An arginine on a surface loop is the focal point of this site on a STAS domain-containing protein from Azospirillum. Its long side chain offers a binder both a charged tip and a hydrocarbon stem. The binder here is a nanobody, numbered sequentially rather than by an antibody scheme. All structures and changes in binding described below come from computation, not from experiment.

Target: MEDLRESVVVDCSGPMTLAKVDEARDRIRDSMKSARRIDIDCAEAVETSICFIQLLLAARKSAAGRGVALHVRQPISAALRDALERGGFVGAAGSPREAEEFWIGEP

Starting nanobody: EVQLVESGGGTVQPGGSLRLSCEVSGTTIGKKYLGWDRQAPGKQRELVATIADNDITRYADSVKGRFAISRDKDKNTVYLEMNNLKPEDTAVYYCDVEGYDYRRGGPWQSWGQGTQVTVSS

In silico complex, binder last:
């Protein structure tokens, strides 16, 4: 059993279908058992849905409760950026700073 | 510049105890992830204890129940209490700080120069 490891990268490339979202959820859940940090790589994510966004928000909360650092690697794909903007998660005047930092790395 | 200075290492007999200290400068530790690594001769560096920004701690199986990580945000210092030391705990111990810089390419990590712990049989 791998006890402690510095980091794990979870690759979210290609169409984020429901099956791919489920796979990402399982990968993140399993990685929390041993990883000090989880990096989510969304640079090549396409066809992103609200389910994928909700997964990452839930994972962020779960990681905090386990003492695991969870970050979205920069840059994110244009598709994910567009979905976040359309959904109001980033890009608006007055957007919460913590949401901007999490999704697109803005201070 | 972030700097970490470990102290408290030394030579002890099996079953002995040591308390390592790590003074951090150049950043505050309050919102950082902190840890202790060790590297024995001829071995790979391994992570032995971590403390998250919310004080949740995790340990390698080989040290669980014997080592305790803690921190003092006012002194900007990280500690490792090591009890019931064994010859296999002989290593250079490094304290580390991990932060995240959204502008500079994400995660960053700094280590100190290390402090030697020797458990003589």

That arginine, target Arg36, initially forms salt bridges with binder Asp96 and Glu98 and touches binder Leu47 and Thr50. Each mutant is built on, and compared with, the best design so far, called the template.

## Positions 53, 98 and 109

Aspartate 53 to proline, glutamate 98 to isoleucine and glutamine 109 to lysine are together predicted to be beneficial. In CDR3, Ile98 gives up salt bridges to target Arg36 and Arg37 for nonpolar contact with both, and removes a negative charge near target Glu6. Lys109 turns a hydrogen bond with Glu6 into a salt bridge, though it lies near Arg36. Better charge matching around Glu6 may explain the gain. CDR2 position 53 makes no steady contact, while binder Leu34 gains a backbone hydrogen bond to Arg36. This mutant becomes the template.

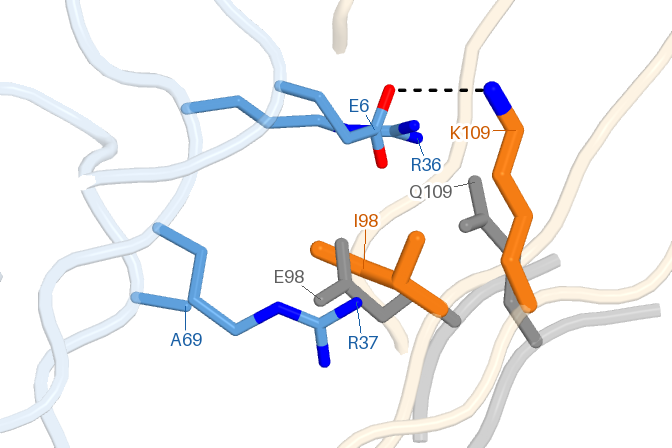
Glutamate 98 to isoleucine and glutamine 109 to lysine near target Glu6, Arg36 and Arg37, with old side chains gray, new ones orange and target residues blue. Dashes in these pictures mark polar contacts in a single prediction; the description keeps to bonds found in a majority of the models.

## Positions 52, 98 and 102

With alanine 52 to phenylalanine, isoleucine 98 to leucine and tyrosine 102 to proline, the mutant is predicted to bind much worse. It cannot be placed reliably on the target, so its contacts are unknown. In the template, CDR2's Ala52 lies against target Gly67, where a ring may not fit, and CDR3's Tyr102 rests on target Gly105.

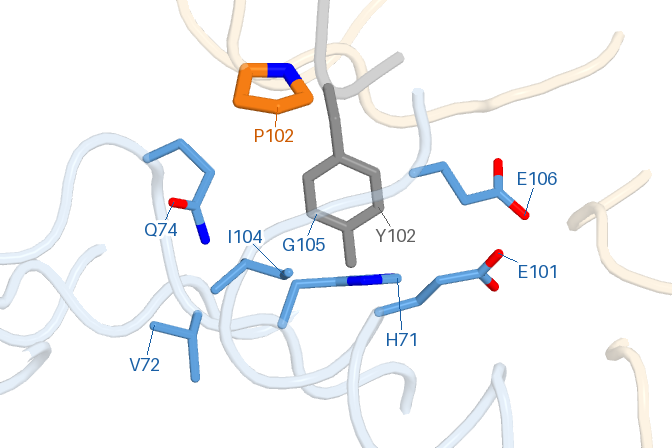
Tyrosine 102 to proline, with target Glu101, Gly105 and Glu106.

## Positions 53, 98 and 109 again

Proline 53 to serine, isoleucine 98 to glutamate and lysine 109 to glutamine are predicted to be strongly deleterious. Glu98 regains its salt bridges to target Arg36 and Arg37, while Gln109 only hydrogen-bonds to target Glu6; Ser53 has no lasting contact. Salt bridges cost desolvation, and these apparently fail to offset the other changes.

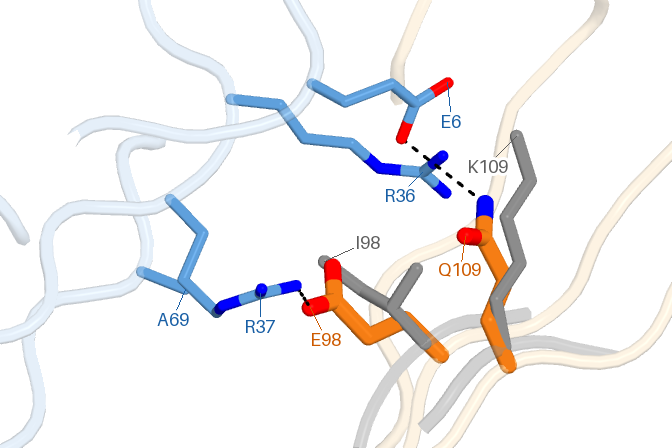
Isoleucine 98 to glutamate and lysine 109 to glutamine, with target Glu6, Arg36 and Arg37.

## Positions 54, 96 and 102

Asparagine 54 to serine, aspartate 96 to tyrosine and tyrosine 102 to phenylalanine give a mutant predicted to bind far worse, with no dependable arrangement. Tyrosine cannot supply Asp96's salt bridge to target Arg36, and the shorter serine may miss Asn54's hydrogen bond to the target Ala64 backbone.

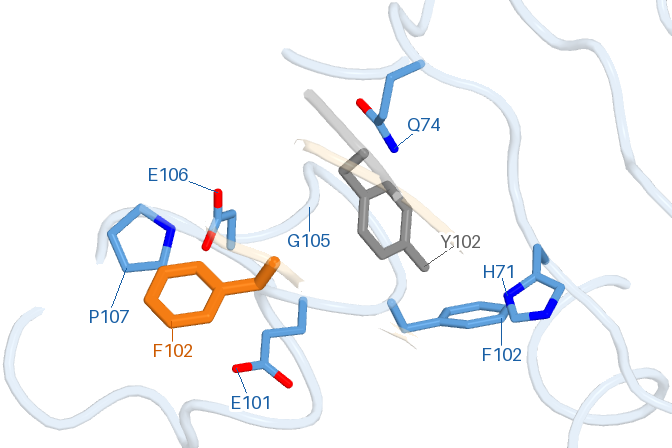
Tyrosine 102 to phenylalanine, laid onto the template's pose, with target Glu101, Gly105 and Glu106.

## Positions 52, 54 and 56

Alanine 52 to phenylalanine, asparagine 54 to aspartate and isoleucine 56 to valine, all in CDR2, are predicted to be highly deleterious. The binding mode becomes uncertain. Aspartate lacks the amide donor suited to target Ala64's carbonyl, and valine offers less surface to target Arg66 and Gly67.

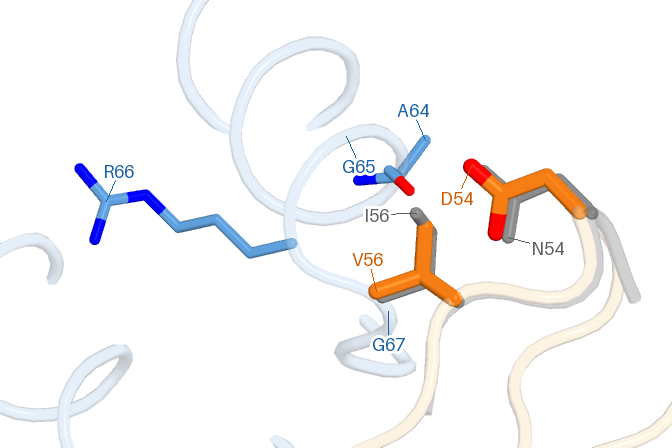
Asparagine 54 to aspartate and isoleucine 56 to valine, overlaid on the template's pose, with target Ala64 through Gly67.

## Positions 33, 50 and 56

A mutant carrying tyrosine 33 to tryptophan, threonine 50 to valine and isoleucine 56 to arginine is predicted to bind much worse. No trustworthy complex emerges. Tryptophan may crowd target Val68 and Ala69, which CDR1's Tyr33 covers, and Arg56 could repel target Arg66. The effect of valine beside target Arg36 cannot be separated out.

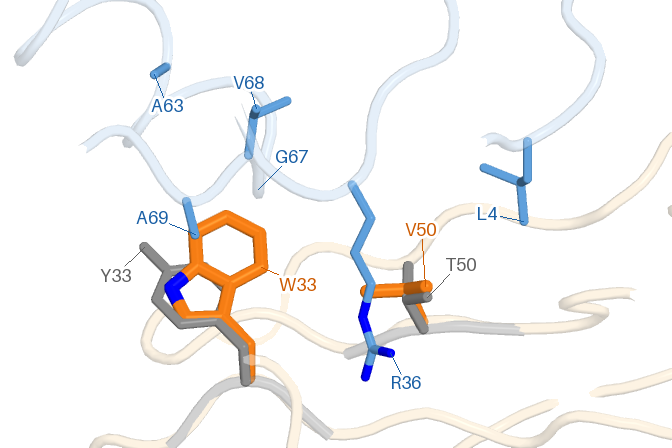
Tyrosine 33 to tryptophan and threonine 50 to valine, superposed on the template's pose, with target Arg36, Val68 and Ala69.

## Positions 33, 96 and 102

Tyrosine 33 to aspartate, aspartate 96 to tryptophan and tyrosine 102 to valine are predicted to be severely deleterious, leaving the docking unresolved. The rings covering target Val68, Ala69 and Gly105 disappear, along with the charge pairing with target Arg36. Any of these losses could matter.

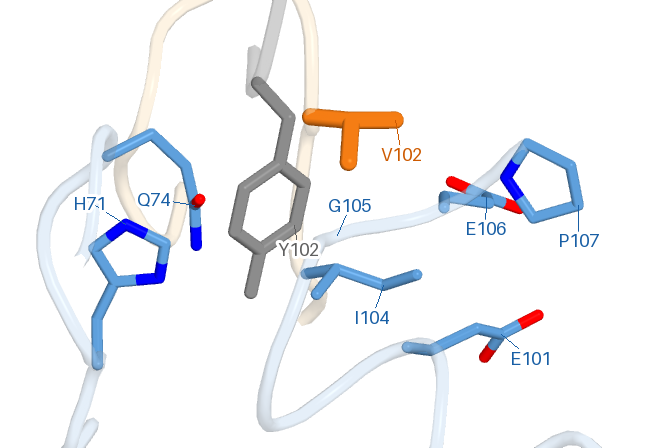
Tyrosine 102 to valine, with target Glu101, Gly105 and Glu106.

## Positions 52, 98 and 108

Combining alanine 52 to phenylalanine, isoleucine 98 to leucine and tryptophan 108 to phenylalanine is predicted to be very deleterious. No reliable fit is found. CDR3's Trp108 bonds to target Arg37 through its backbone, so that contact explains little. Phe52 recurs in three unfavorable mutants, suggesting crowding at target Gly67, but never appears alone.

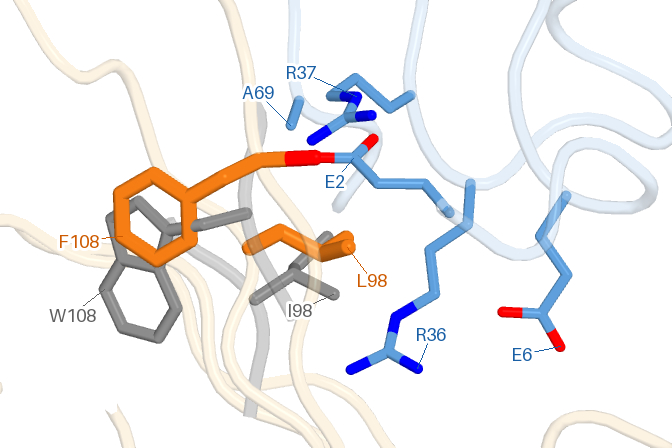
Isoleucine 98 to leucine and tryptophan 108 to phenylalanine, with target Glu6, Arg36 and Arg37.

## Positions 96, 100 and 102

After aspartate 96 to threonine, tyrosine 100 to serine and tyrosine 102 to phenylalanine, the nanobody is predicted to bind far worse. Its placement is doubtful. Threonine cannot balance the charge of target Arg36, and serine is probably too small to replace Tyr100 against target His71.

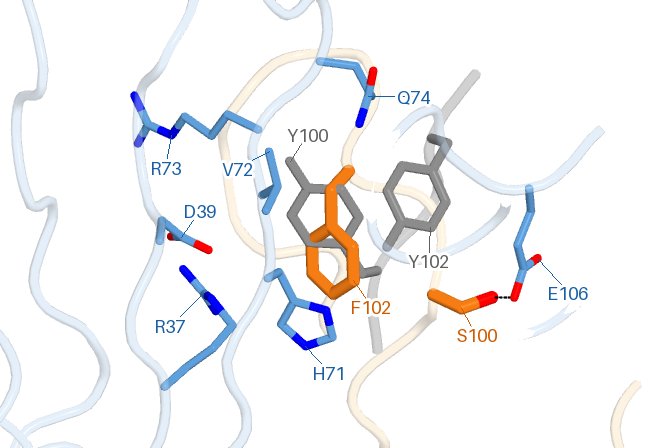
Tyrosine 100 to serine and tyrosine 102 to phenylalanine, with target His71, Val72 and Glu106.

## Positions 34, 102 and 109

Leucine 34 to threonine, tyrosine 102 to proline and lysine 109 to arginine are predicted to be strongly deleterious, with no credible complex. Arginine keeps the charge that suits target Glu6, and CDR1's Leu34 bonds to target Arg36 through its backbone. Proline, which removes the ring at target Gly105 and constrains CDR3, is a plausible cause.

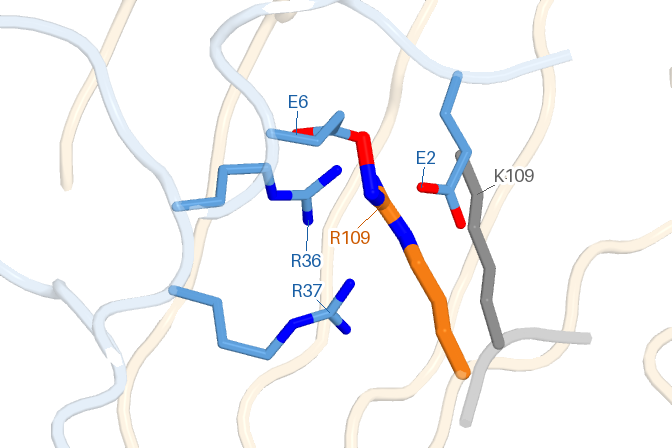
Lysine 109 to arginine, with target Glu6, Arg36 and Arg37.

## Positions 33, 59 and 99

The mutant with tyrosine 33 to leucine, tyrosine 59 to tryptophan and glycine 99 to aspartate is predicted to bind much worse. Its orientation is undetermined. Tyr59 only grazes target Leu4, but Gly99's backbone hydrogen-bonds to target Arg37, which a side chain might disturb. Leucine also lacks Tyr33's flat face.

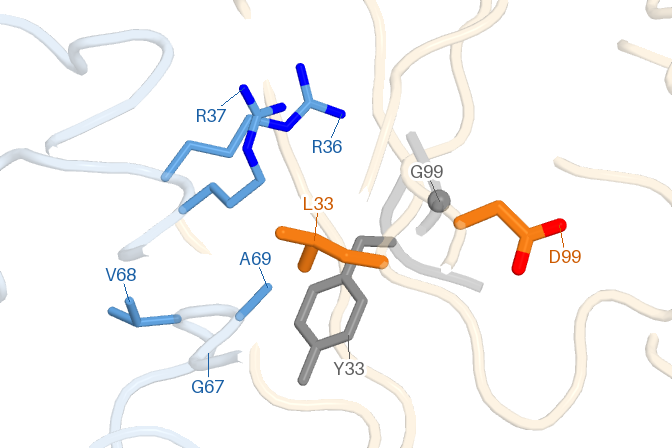
Tyrosine 33 to leucine and glycine 99 to aspartate, with target Arg37, Val68 and Ala69.

## Positions 34, 56 and 96

Leucine 34 to arginine, isoleucine 56 to arginine and aspartate 96 to asparagine are predicted to be highly deleterious. No convincing binding mode remains. Every substitution makes the binder more positive, probably a poor match for target Arg36 and Arg66.

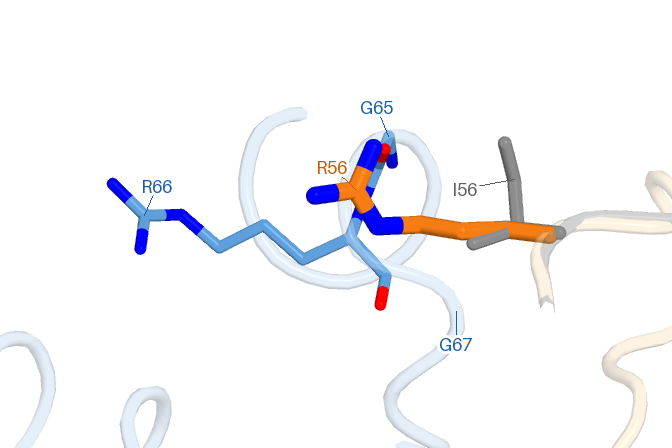
Isoleucine 56 to arginine, laid onto the template's pose, with target Gly65, Arg66 and Gly67.

## Positions 30, 50 and 106

With glycine 30 to serine, threonine 50 to isoleucine and glycine 106 to glutamate, the mutant is predicted to bind better. CDR2's Ile50 retains threonine's contact with target Arg36 and also reaches target Leu4, plausibly improving nonpolar burial. Binder Ser30 and Glu106 make no steady contact but may contribute indirectly.

Elsewhere, binder Leu47 now touches target Glu6, and binder Asn54 bonds to the target Gly65 backbone. Binder Ile56, Arg58 and Ile98 lose contact with target Gly67, Lys33 and Arg37, respectively. This mutant becomes the template.

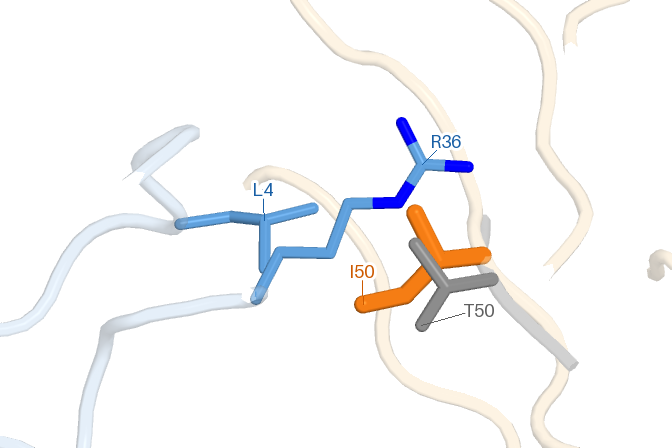
Threonine 50 to isoleucine, with target Leu4 and Arg36.

## Positions 33, 56 and 59

Tyrosine 33 to valine, isoleucine 56 to proline and tyrosine 59 to serine yield a mutant predicted to bind far worse, without a dependable structure for the complex. Valine probably covers less of target Val68 and Ala69, and proline may reshape CDR2 beside target Arg66.

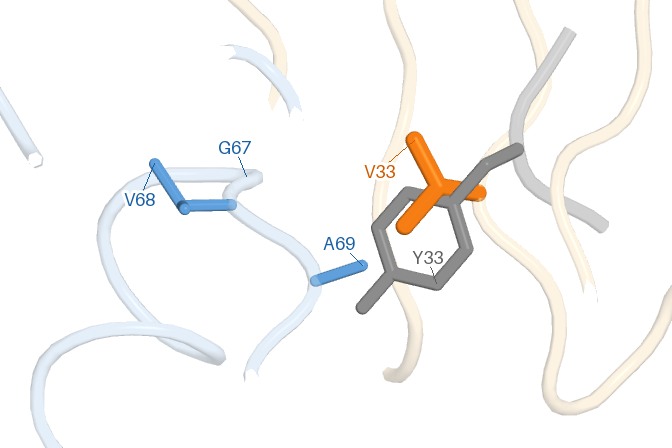
Tyrosine 33 to valine, with target Gly67, Val68 and Ala69.

## Positions 33, 34 and 56

Tyrosine 33 to leucine, leucine 34 to serine and isoleucine 56 to threonine are predicted to be severely deleterious. The docking is again uncertain. All three side chains shrink, which may loosen the fit against target Arg66, Val68 and Ala69.

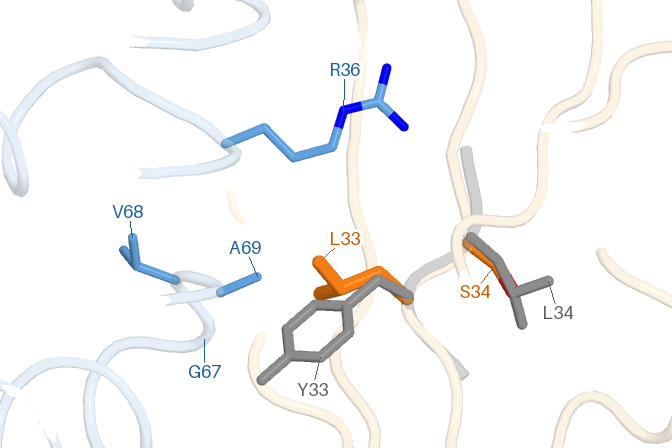
Tyrosine 33 to leucine and leucine 34 to serine, with target Arg36, Val68 and Ala69.

## Positions 33, 34 and 50

With tyrosine 33 to phenylalanine, leucine 34 to glutamine and isoleucine 50 to arginine, the mutant is predicted to bind much worse and cannot be positioned reliably. Phenylalanine preserves the ring, so suspicion falls more on Arg50, a positive charge where isoleucine meets target Leu4 and Arg36.

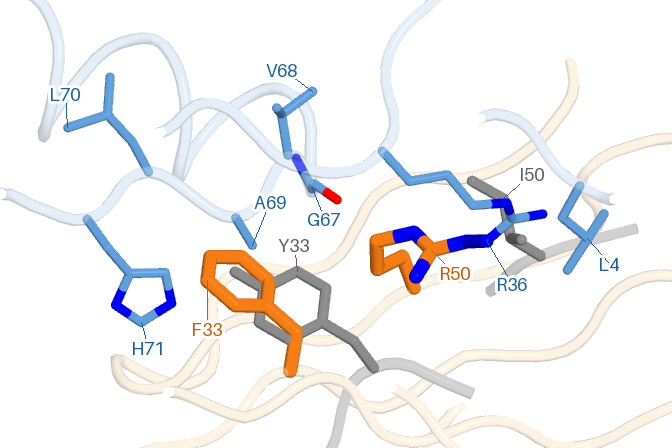
Tyrosine 33 to phenylalanine and isoleucine 50 to arginine, with target Leu4, Arg36, Val68 and Ala69.

## The resulting design

The best design carries Ser30, Ile50, Pro53, Ile98, Glu106 and Lys109. It is predicted to bind far better than the starting nanobody, with a confidently modelled interface.

Final nanobody: EVQLVESGGGTVQPGGSLRLSCEVSGTTISKKYLGWDRQAPGKQRELVAIIAPNDITRYADSVKGRFAISRDKDKNTVYLEMNNLKPEDTAVYYCDVIGYDYRRGEPWKSWGQGTQVTVSS

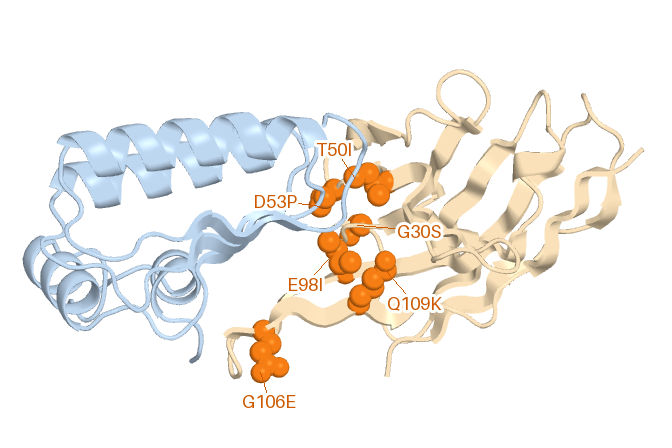
The final complex, with the target pale blue, the binder pale orange and side chains that differ from the start as orange spheres.

The predictions favor meeting target Arg36 with an acid at binder position 96 and nonpolar side chains at 47, 50 and 98, while lysine at 109 pairs with target Glu6. They favor tyrosines at 33, 100 and 102, against target Val68 and Ala69, His71, and Gly105, respectively. Along target Ala64 to Gly67, they favor a small residue at 52, a hydrogen-bond donor at 54 and isoleucine at 56.

Changes to avoid appear to include bulk at 52, positive charge at 50 or 56, neutralizing 96, and restoring glutamate at 98 with glutamine at 109. Because every substitution is tested in combination, each single-position preference remains an inference.